The binder, an antibody Fv, covers a patch of a bacterial HicB-like antitoxin where hydrophobic strand and helix surfaces adjoin loops bearing acidic residues.

Target sequence: MLYPVHIEPGDATHAHGITVPDFPGCFSAADDWSEIPGKVQEVAEAHFADGEPMPGPSDLQRWVESRQYEGGFWLLVDIDRSRGSID

Starting antibody: VH: EVQLVQSGAEVKKPGASVKVSCKASGYTFTDYDIHWVRQAPGQGLEWIGGILPEHSMTYYRRKFQGRVTMTADTSTSTVYMELSSLRSEDTAVYYCARILTLRRGDTDPGDYWGQGTLVTVSS VL: DVQVTQSPSSLSASVGDRVTITCRSSQSVDSGRPNNSLSWYLHKPGKAPQLLIYDISNRASGVPDRFSGSGSGTDFTLTISSLQPEDFATYYCLQLYGPQGTFGQGTKVEIK

Predicted structure:
């Protein structure tokens, strides 16, 4: 399922900051752009490792105008819920 | 040899949607982003958005957010771009491209473009 | 969104002339990073855009030595050292910042 993912862009000395708003408190980072999908899947699996059901995705439009996520940019990333859930 | 082959020209009415395909061959489809770029008559190149087929990671220019959807079918190595709520100013040639980037471990220095797809929006 | 301003919008030159096209970005470019790069393209009517220069100064495969790129920070230059008849085209700079691409407005080069 496609989840909205917020990226705070990195630079030569900082990793990209990754936030998944549908997963409160779920934060990750990636050094390279192409690593982001794998990092998102990894952190989602770790965040729900205790068997809590993974929430469904919200609509990206809910977040794009939010001042909480002012700046950066938005992605949609497919997260495989069967790999990170025990329900 | 890397190739990107696009679907044929489309004629649409205002308010309709169009879905353009881009079939990739000659490389590992899931490893590289596909970007979409258009050129309207008398205008410059305009970047629309892109997709990394791995996990269907998509990103759009804000101007197109809410009207564009990009999808990938890994079984056919095909990317799709769908543009909805078409207007006359959406008349353009649409290109898919695997744009050269400096990726870790990447030995392919190539930049690859589809042949272009003319989309005409007229009443 | 990143803003990229290209100049001039058009120019006319003779075969053999040195041509310089400039590109300025609102976002500084970090050389050698795939998530922040600046490239130059050639575009002719009826054909797909053709990469000339990637990551500021690297010539793409098969591109003649007369094409060179330079610059740092927010200011970048494409130079054609000796203009040839086949160089009639429109030229674009492209910045990739993260995944986001931004083209300059283009420079039409006309051969006298």
């Amino acid at each position: 399922m496609l989840y909205p993912v917020h990226i705070e862009p990195g630079d030569a000395t900082h990793a990209h900051g990754i936030t998944v708003p549908d997963f409160p408190g779920c934060f990750s980072a990636a050094d390279d752009w192409s690593e982001i999908p794998g990092k998102v899947q990894e952190v989602a699996e770790a965040h729900f490792a205790d068997g809590e059901p993974m929430p469904g995705p919200s609509d990206l439009q809910r977040w794009v105008e939010s001042r909480q996520y002012e700046g950066g940019f938005w992605l949609l990333v497919d997260i495989d819920r069967s790999r990170g859930s025990i329900d | 040899e890397v190739q990107l082959v696009q679907s044929g020209a489309e004629v649409k009415k205002p308010g309709a949607s169009v879905k353009v395909s881009c079939k990739a061959s000659g490389y590992t489809f899931t490893d590289y982003d596909i970007h979409w770029v258009r050129q309207a008559p008398g205008q410059g190149l305009e970047w629309i958005g892109g997709i990394l087929p791995e996990h269907s990671m998509t990103y759009y220019r804000r101007k197109f957010q809410g009207r564009v959807t990009m999808t990938a079918d890994t079984s056919t190595s095909t990317v799709y771009m769908e543009l909805s709520s078409l207007r006359s100013e959406d008349t353009a040639v649409y290109y898919c491209a695997r744009i050269l980037t400096l990726r870790r471990g990447d030995t392919d220095p190539g930049d690859y473009w589809g042949q272009g797809t003319l989309v005409t929006v007229s009443s | 969104d990143v803003q990229v301003t290209q100049s001039p919008s058009s120019l006319s030159a003779s075969v053999g002339d040195r041509v310089t096209i400039t590109c300025r970005s609102s976002q500084s470019v970090d050389s050698g990073r795939p998530n922040n790069s600046l490239s130059w393209y050639l575009h002719k009517p009826g054909k797909a855009p053709q990469l000339l220069i990637y990551d500021i100064s690297n010539r793409a495969s098969g591109v003649p030595d007369r094409f060179s790129g330079s610059g740092s920070g927010t200011d970048f230059t494409l130079t054609i050292s000796s203009l040839q008849p086949e160089d009639f085209a429109t030229y674009y700079c492209l910045q990739l910042y993260g995944p986001q691409g931004t083209f300059g407005q283009g420079t039409k080069v006309e051969i006298k």

Numbering is sequential along each chain. All structures and binding outcomes here are computed, not measured.

What does heavy-chain T58D + Y59L with light-chain R33I do?

Result: Predicted affinity decreases sharply. Originally, heavy-chain Thr58 pairs backbones with target Leu76, heavy-chain Tyr59 rests against target Trp33 and Leu75, and light-chain Arg33 hydrogen-bonds to the backbone of target Asp11 and Asp31. The mutant cannot be placed reliably, leaving its contacts unknown.

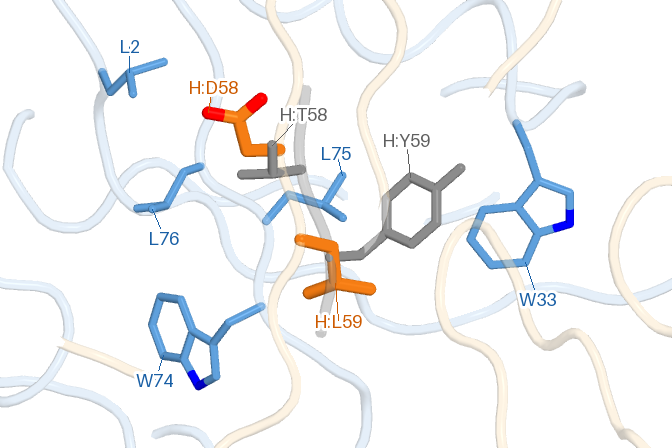
Heavy-chain T58D + Y59L near target Trp33, Leu75 and Leu76, with old side chains gray, new ones orange and target residues blue. These views use one predicted model apiece and draw its polar contacts as dashes; some don't hold up in repeat predictions, and the text doesn't count them.

How does heavy-chain T58I with light-chain R33K + P34N fare?

Result: It is predicted to bind more tightly and becomes the best design so far. Heavy-chain Ile58 keeps the backbone bond to target Leu76 and adds hydrophobic contact with Leu2. Light-chain Lys33 gives up arginine's hydrogen bonds, but Asn34 bonds to target His16 and Trp33, where proline only grazed Asp32. Unlike proline, asparagine can donate hydrogen bonds, though no single mutation can be credited.

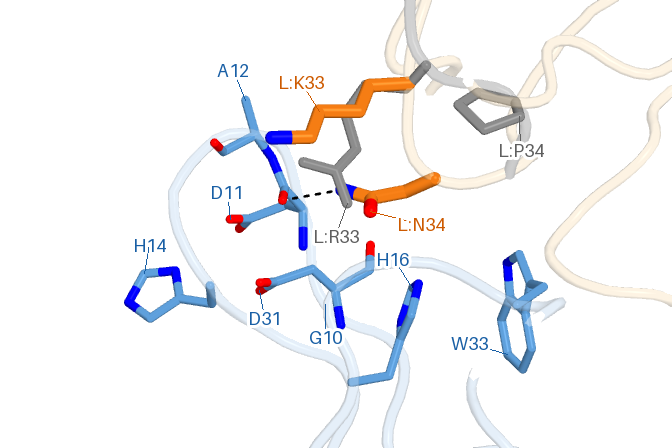
Light-chain R33K + P34N near target Asp11, His16 and Trp33.

What about heavy-chain M57R + Y59R with light-chain N35S?

Result: Much weaker binding is predicted, with no dependable model of the complex. Heavy-chain Met57 had covered target Ile36, Pro37 and Leu75, sharing the last with heavy-chain Tyr59, while light-chain Asn35 only skimmed target Trp33. Two positive charges probably suit this hydrophobic patch poorly.

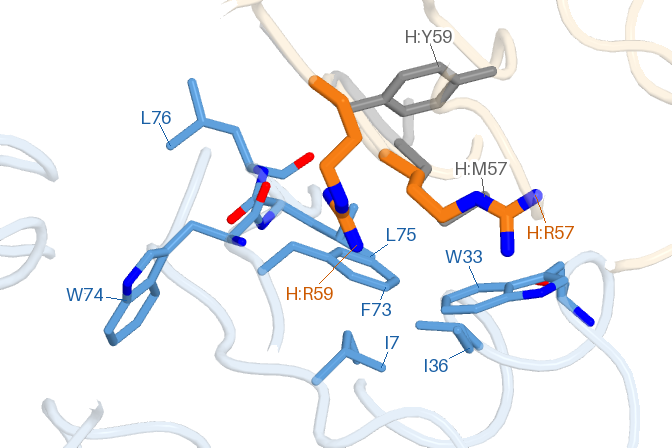
Heavy-chain M57R + Y59R, overlaid on the earlier pose, near target Trp33, Ile36 and Leu75.

What happens with light-chain L96I alone?

Result: Predicted affinity increases, and the mutation is kept. Neither side chain touches the target consistently. Heavy-chain Arg104 gains contact with target Asp32, so the effect may be indirect, through loop positioning.

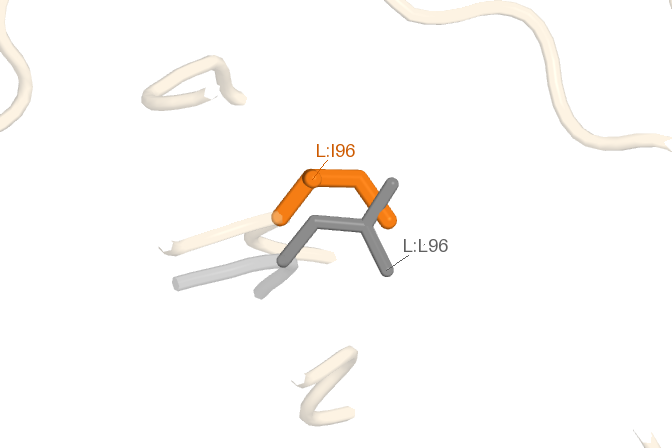
Light-chain L96I, with no target residue close enough to show.

And light-chain G98S?

Result: This design is predicted to bind far more weakly. Serine presses against target Trp33, which glycine only brushed, while neighbouring light-chain Tyr97 trades its contact with target Phe73 for a hydrogen bond to the Gly10 backbone. The loop may need glycine's small size or flexibility.

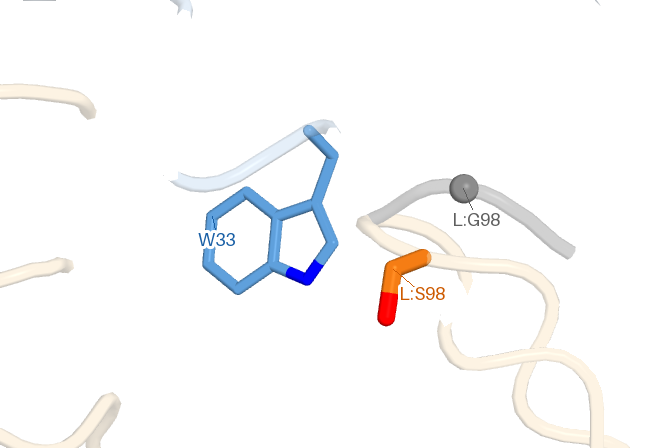
Light-chain G98S beside target Trp33.

What follows from heavy-chain T101I + G110D with light-chain Q100I?

Result: Predicted affinity is essentially unchanged, so these mutations are set aside. Neither heavy-chain position engages the target steadily, before or after. Light-chain residue 100 loses contact with target Phe73, as does heavy-chain Arg104 with target Asp32.

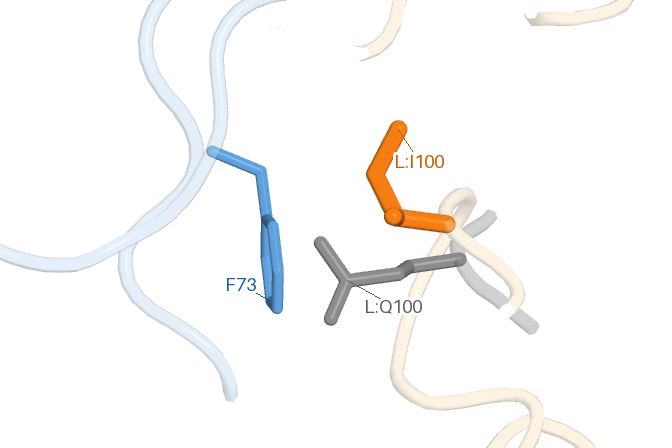
Light-chain Q100I beside target Phe73.

How about heavy-chain I34M + T101I with light-chain Q100I?

Result: Tighter binding is predicted, making this the best design so far. Light-chain Ile100 lies against target Phe73, as glutamine did, and neither heavy-chain site makes steady contact. Elsewhere some contacts go, while heavy-chain Arg62 and light-chain Asn34 gain hydrogen bonds to the target backbone at Val64 and Gly10, respectively. The previous design shared two of these mutations, suggesting that adding I34M or omitting G110D matters indirectly.

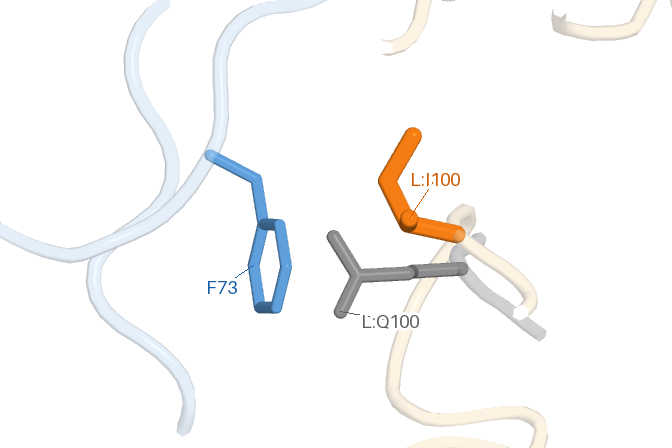
Light-chain Q100I shown with target Phe73.

What does heavy-chain Y59M with light-chain K33R + P99V bring?

Result: Predicted affinity decreases greatly. Heavy-chain Met59 still meets target Leu75. However, light-chain Lys33 had nestled against target Gly10, Asp11 and His16, whereas arginine only grazes Ala12. Light-chain Pro99 had fitted against target Trp33, Phe73 and Leu75, while valine scarcely reaches Leu75. Proline's rigid ring may both shape the loop and fill this hydrophobic spot.

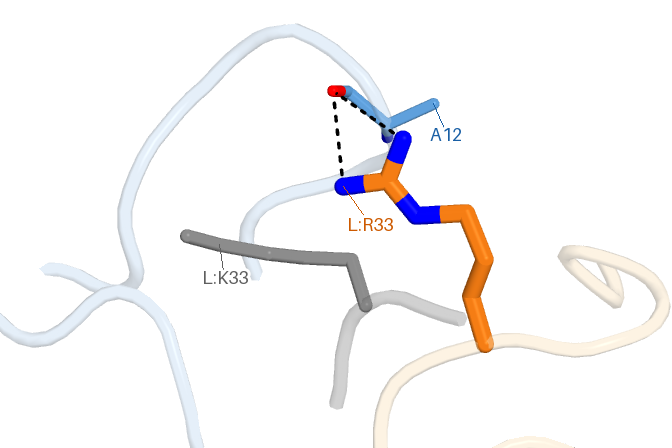
Light-chain K33R near target Ala12, with the old binder overlaid on the new pose.

What if the mutations are light-chain Y97N + G98N + P99D?

Result: The antibody is predicted to bind much more weakly, and its placement is uncertain. The original three residues faced target Trp33, Phe73 and Leu75, a nonpolar cluster that probably offers little to amides and a carboxylate.

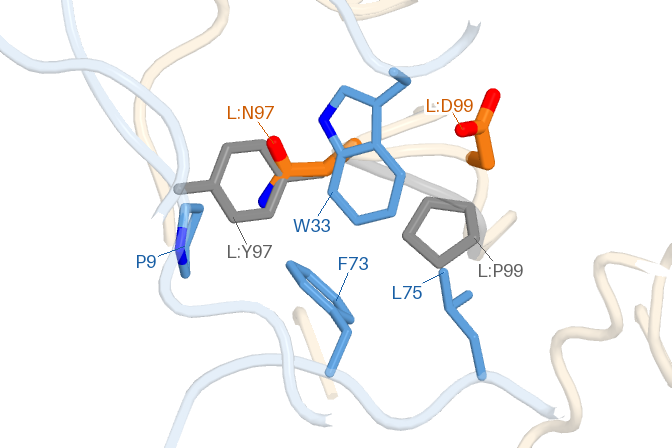
Light-chain Y97N + P99D, overlaid on the earlier pose, near target Trp33, Phe73 and Leu75.

How does heavy-chain H55E with light-chain K33H + G98V compare?

Result: Predicted affinity decreases. Heavy-chain Glu55 lacks histidine's backbone bond to target Asp78, whose charge may repel it. Light-chain His33 meets target Ala12 instead of lysine's partners. Light-chain Val98 leans on target Trp33 while light-chain Tyr97 loses target Phe73, echoing the serine mutation.

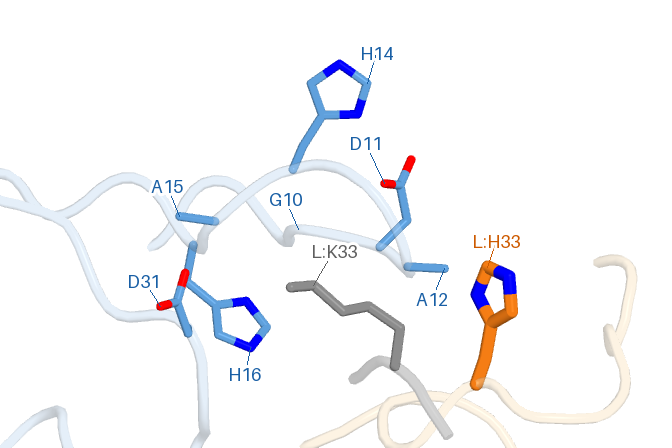
Light-chain K33H near target Gly10, Asp11, Ala12 and His16.

What comes of heavy-chain H55Y + M57T with light-chain N34I?

Result: A large decrease in affinity is predicted. Heavy-chain Tyr55 touches target Pro37 instead of bonding to Asp78. The shorter heavy-chain Thr57 retains target Leu75 but loses Ile36 and Pro37. Light-chain Ile34 forfeits the hydrogen bonds to target Gly10 and Trp33. Any of these losses could contribute.

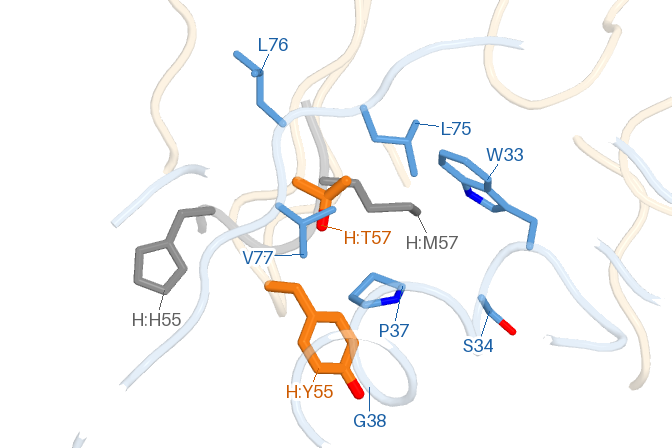
Heavy-chain H55Y + M57T near target Trp33, Pro37 and Leu75.

What does light-chain Y97L do by itself?

Result: It is predicted to bind more weakly. Tyrosine rested against target Phe73, whereas leucine finds no lasting contact. The aromatic ring's reach and shape therefore seem to matter beyond simple hydrophobicity.

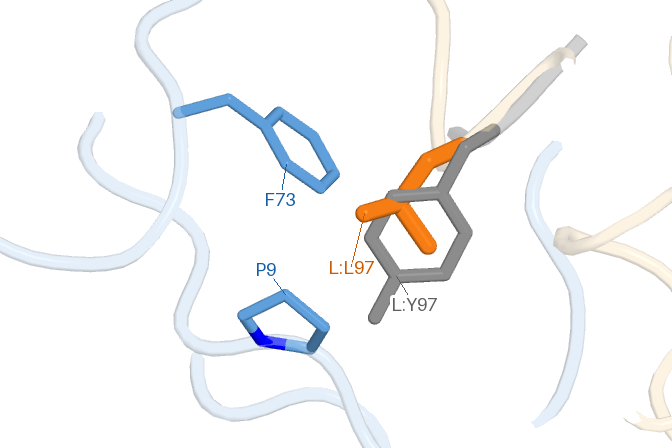
Light-chain Y97L near target Pro9 and Phe73.

And heavy-chain H55R alone?

Result: Predicted affinity decreases. Arginine only brushes target Pro37 and Asp78, losing histidine's backbone bond, and heavy-chain Arg62 releases target Val64. No salt bridge to Asp78 appears, so fit seems more important here than opposite charge.

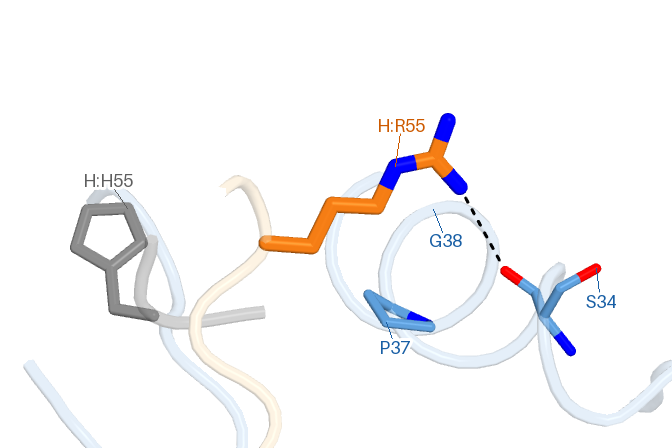
Heavy-chain H55R near target Ser34, Pro37 and Gly38, with the old binder overlaid on the new pose.

What is the effect of light-chain K33R + P99N + I100L?

Result: Far weaker binding is predicted. Light-chain Leu100 preserves the contact with target Phe73, but light-chain Asn99 holds only target Trp33, losing Phe73 and Leu75. Arginine again fails to reproduce lysine's fit against target Gly10, Asp11 and His16.

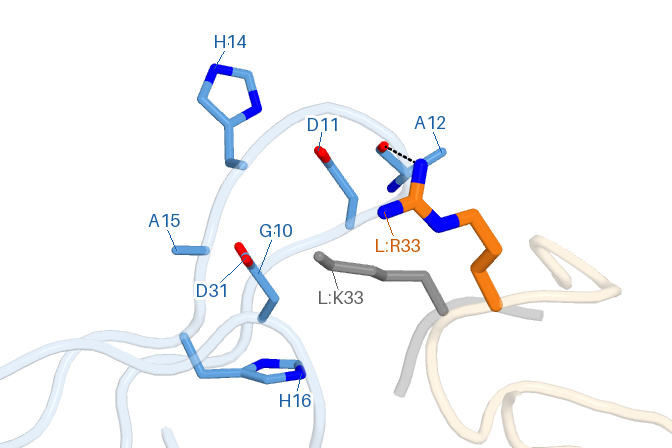
Light-chain K33R near target Gly10, Asp11, Ala12 and His16.

How does heavy-chain H55K with light-chain K33Y + N34S turn out?

Result: This design is predicted to bind more weakly. Heavy-chain Lys55 loses the backbone bond to target Asp78, although heavy-chain Ser56 picks one up. Light-chain Tyr33 merely skims target Asp31, and light-chain Ser34 keeps neither of asparagine's hydrogen bonds, which may loosen the hold on the target's loops.

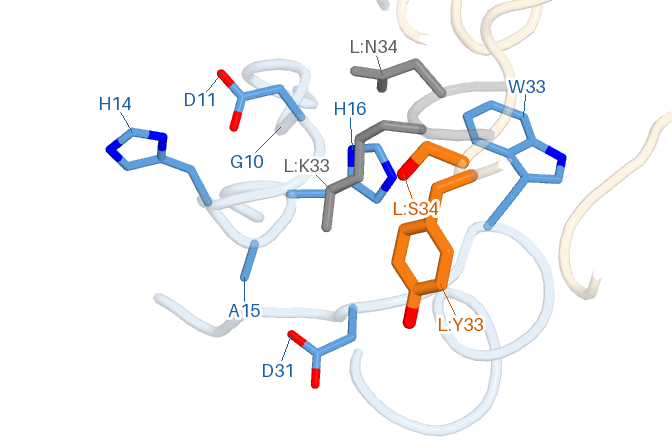
Light-chain K33Y + N34S near target Gly10, His16, Asp31 and Trp33.

Which design is best overall?

It carries heavy-chain I34M + T58I + T101I and light-chain R33K + P34N + L96I + Q100I. It is predicted to bind far more tightly than the starting antibody, with a confidently modelled interface.

Its sequence: VH: EVQLVQSGAEVKKPGASVKVSCKASGYTFTDYDMHWVRQAPGQGLEWIGGILPEHSMIYYRRKFQGRVTMTADTSTSTVYMELSSLRSEDTAVYYCARILILRRGDTDPGDYWGQGTLVTVSS VL: DVQVTQSPSSLSASVGDRVTITCRSSQSVDSGKNNNSLSWYLHKPGKAPQLLIYDISNRASGVPDRFSGSGSGTDFTLTISSLQPEDFATYYCLQIYGPIGTFGQGTKVEIK

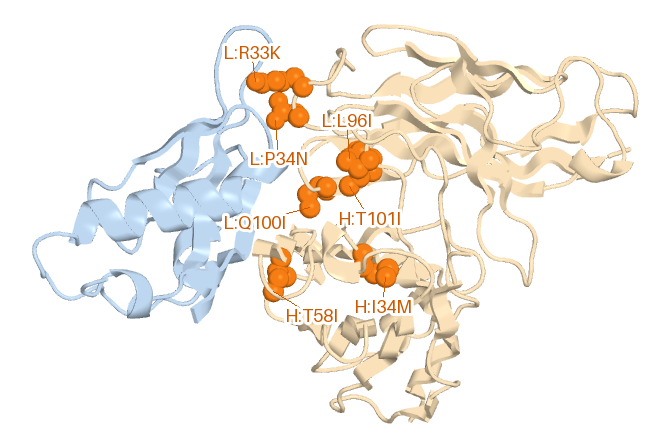
The whole final complex, with the target pale blue, the binder pale orange and side chains that differ from the start as orange spheres.

What does this target want from a binder?

The predictions favor backbone pairing along a target strand, with heavy-chain His55 and Ile58 bonding to target Asp78 and Leu76. Beside it they favor large, uncharged side chains, with heavy-chain Met57, Ile58 and Tyr59 together covering target Leu2, Ile36, Pro37 and Leu75.

Around target Trp33 and Phe73, they favor a light-chain loop with aromatic Tyr97, tiny Gly98 and rigid Pro99. Near target Gly10, Asp11 and His16, they favor polar light-chain Lys33 and Asn34. Heavy-chain Arg104 adds a salt bridge to target Asp32, and residues without direct contact, such as light-chain Ile96, can also help.

Single mutations argue against replacing heavy-chain His55 or light-chain Tyr97 and Gly98. Combined mutations suggest, less directly, keeping light-chain Lys33, Asn34 and Pro99 and avoiding new charges over the hydrophobic patch.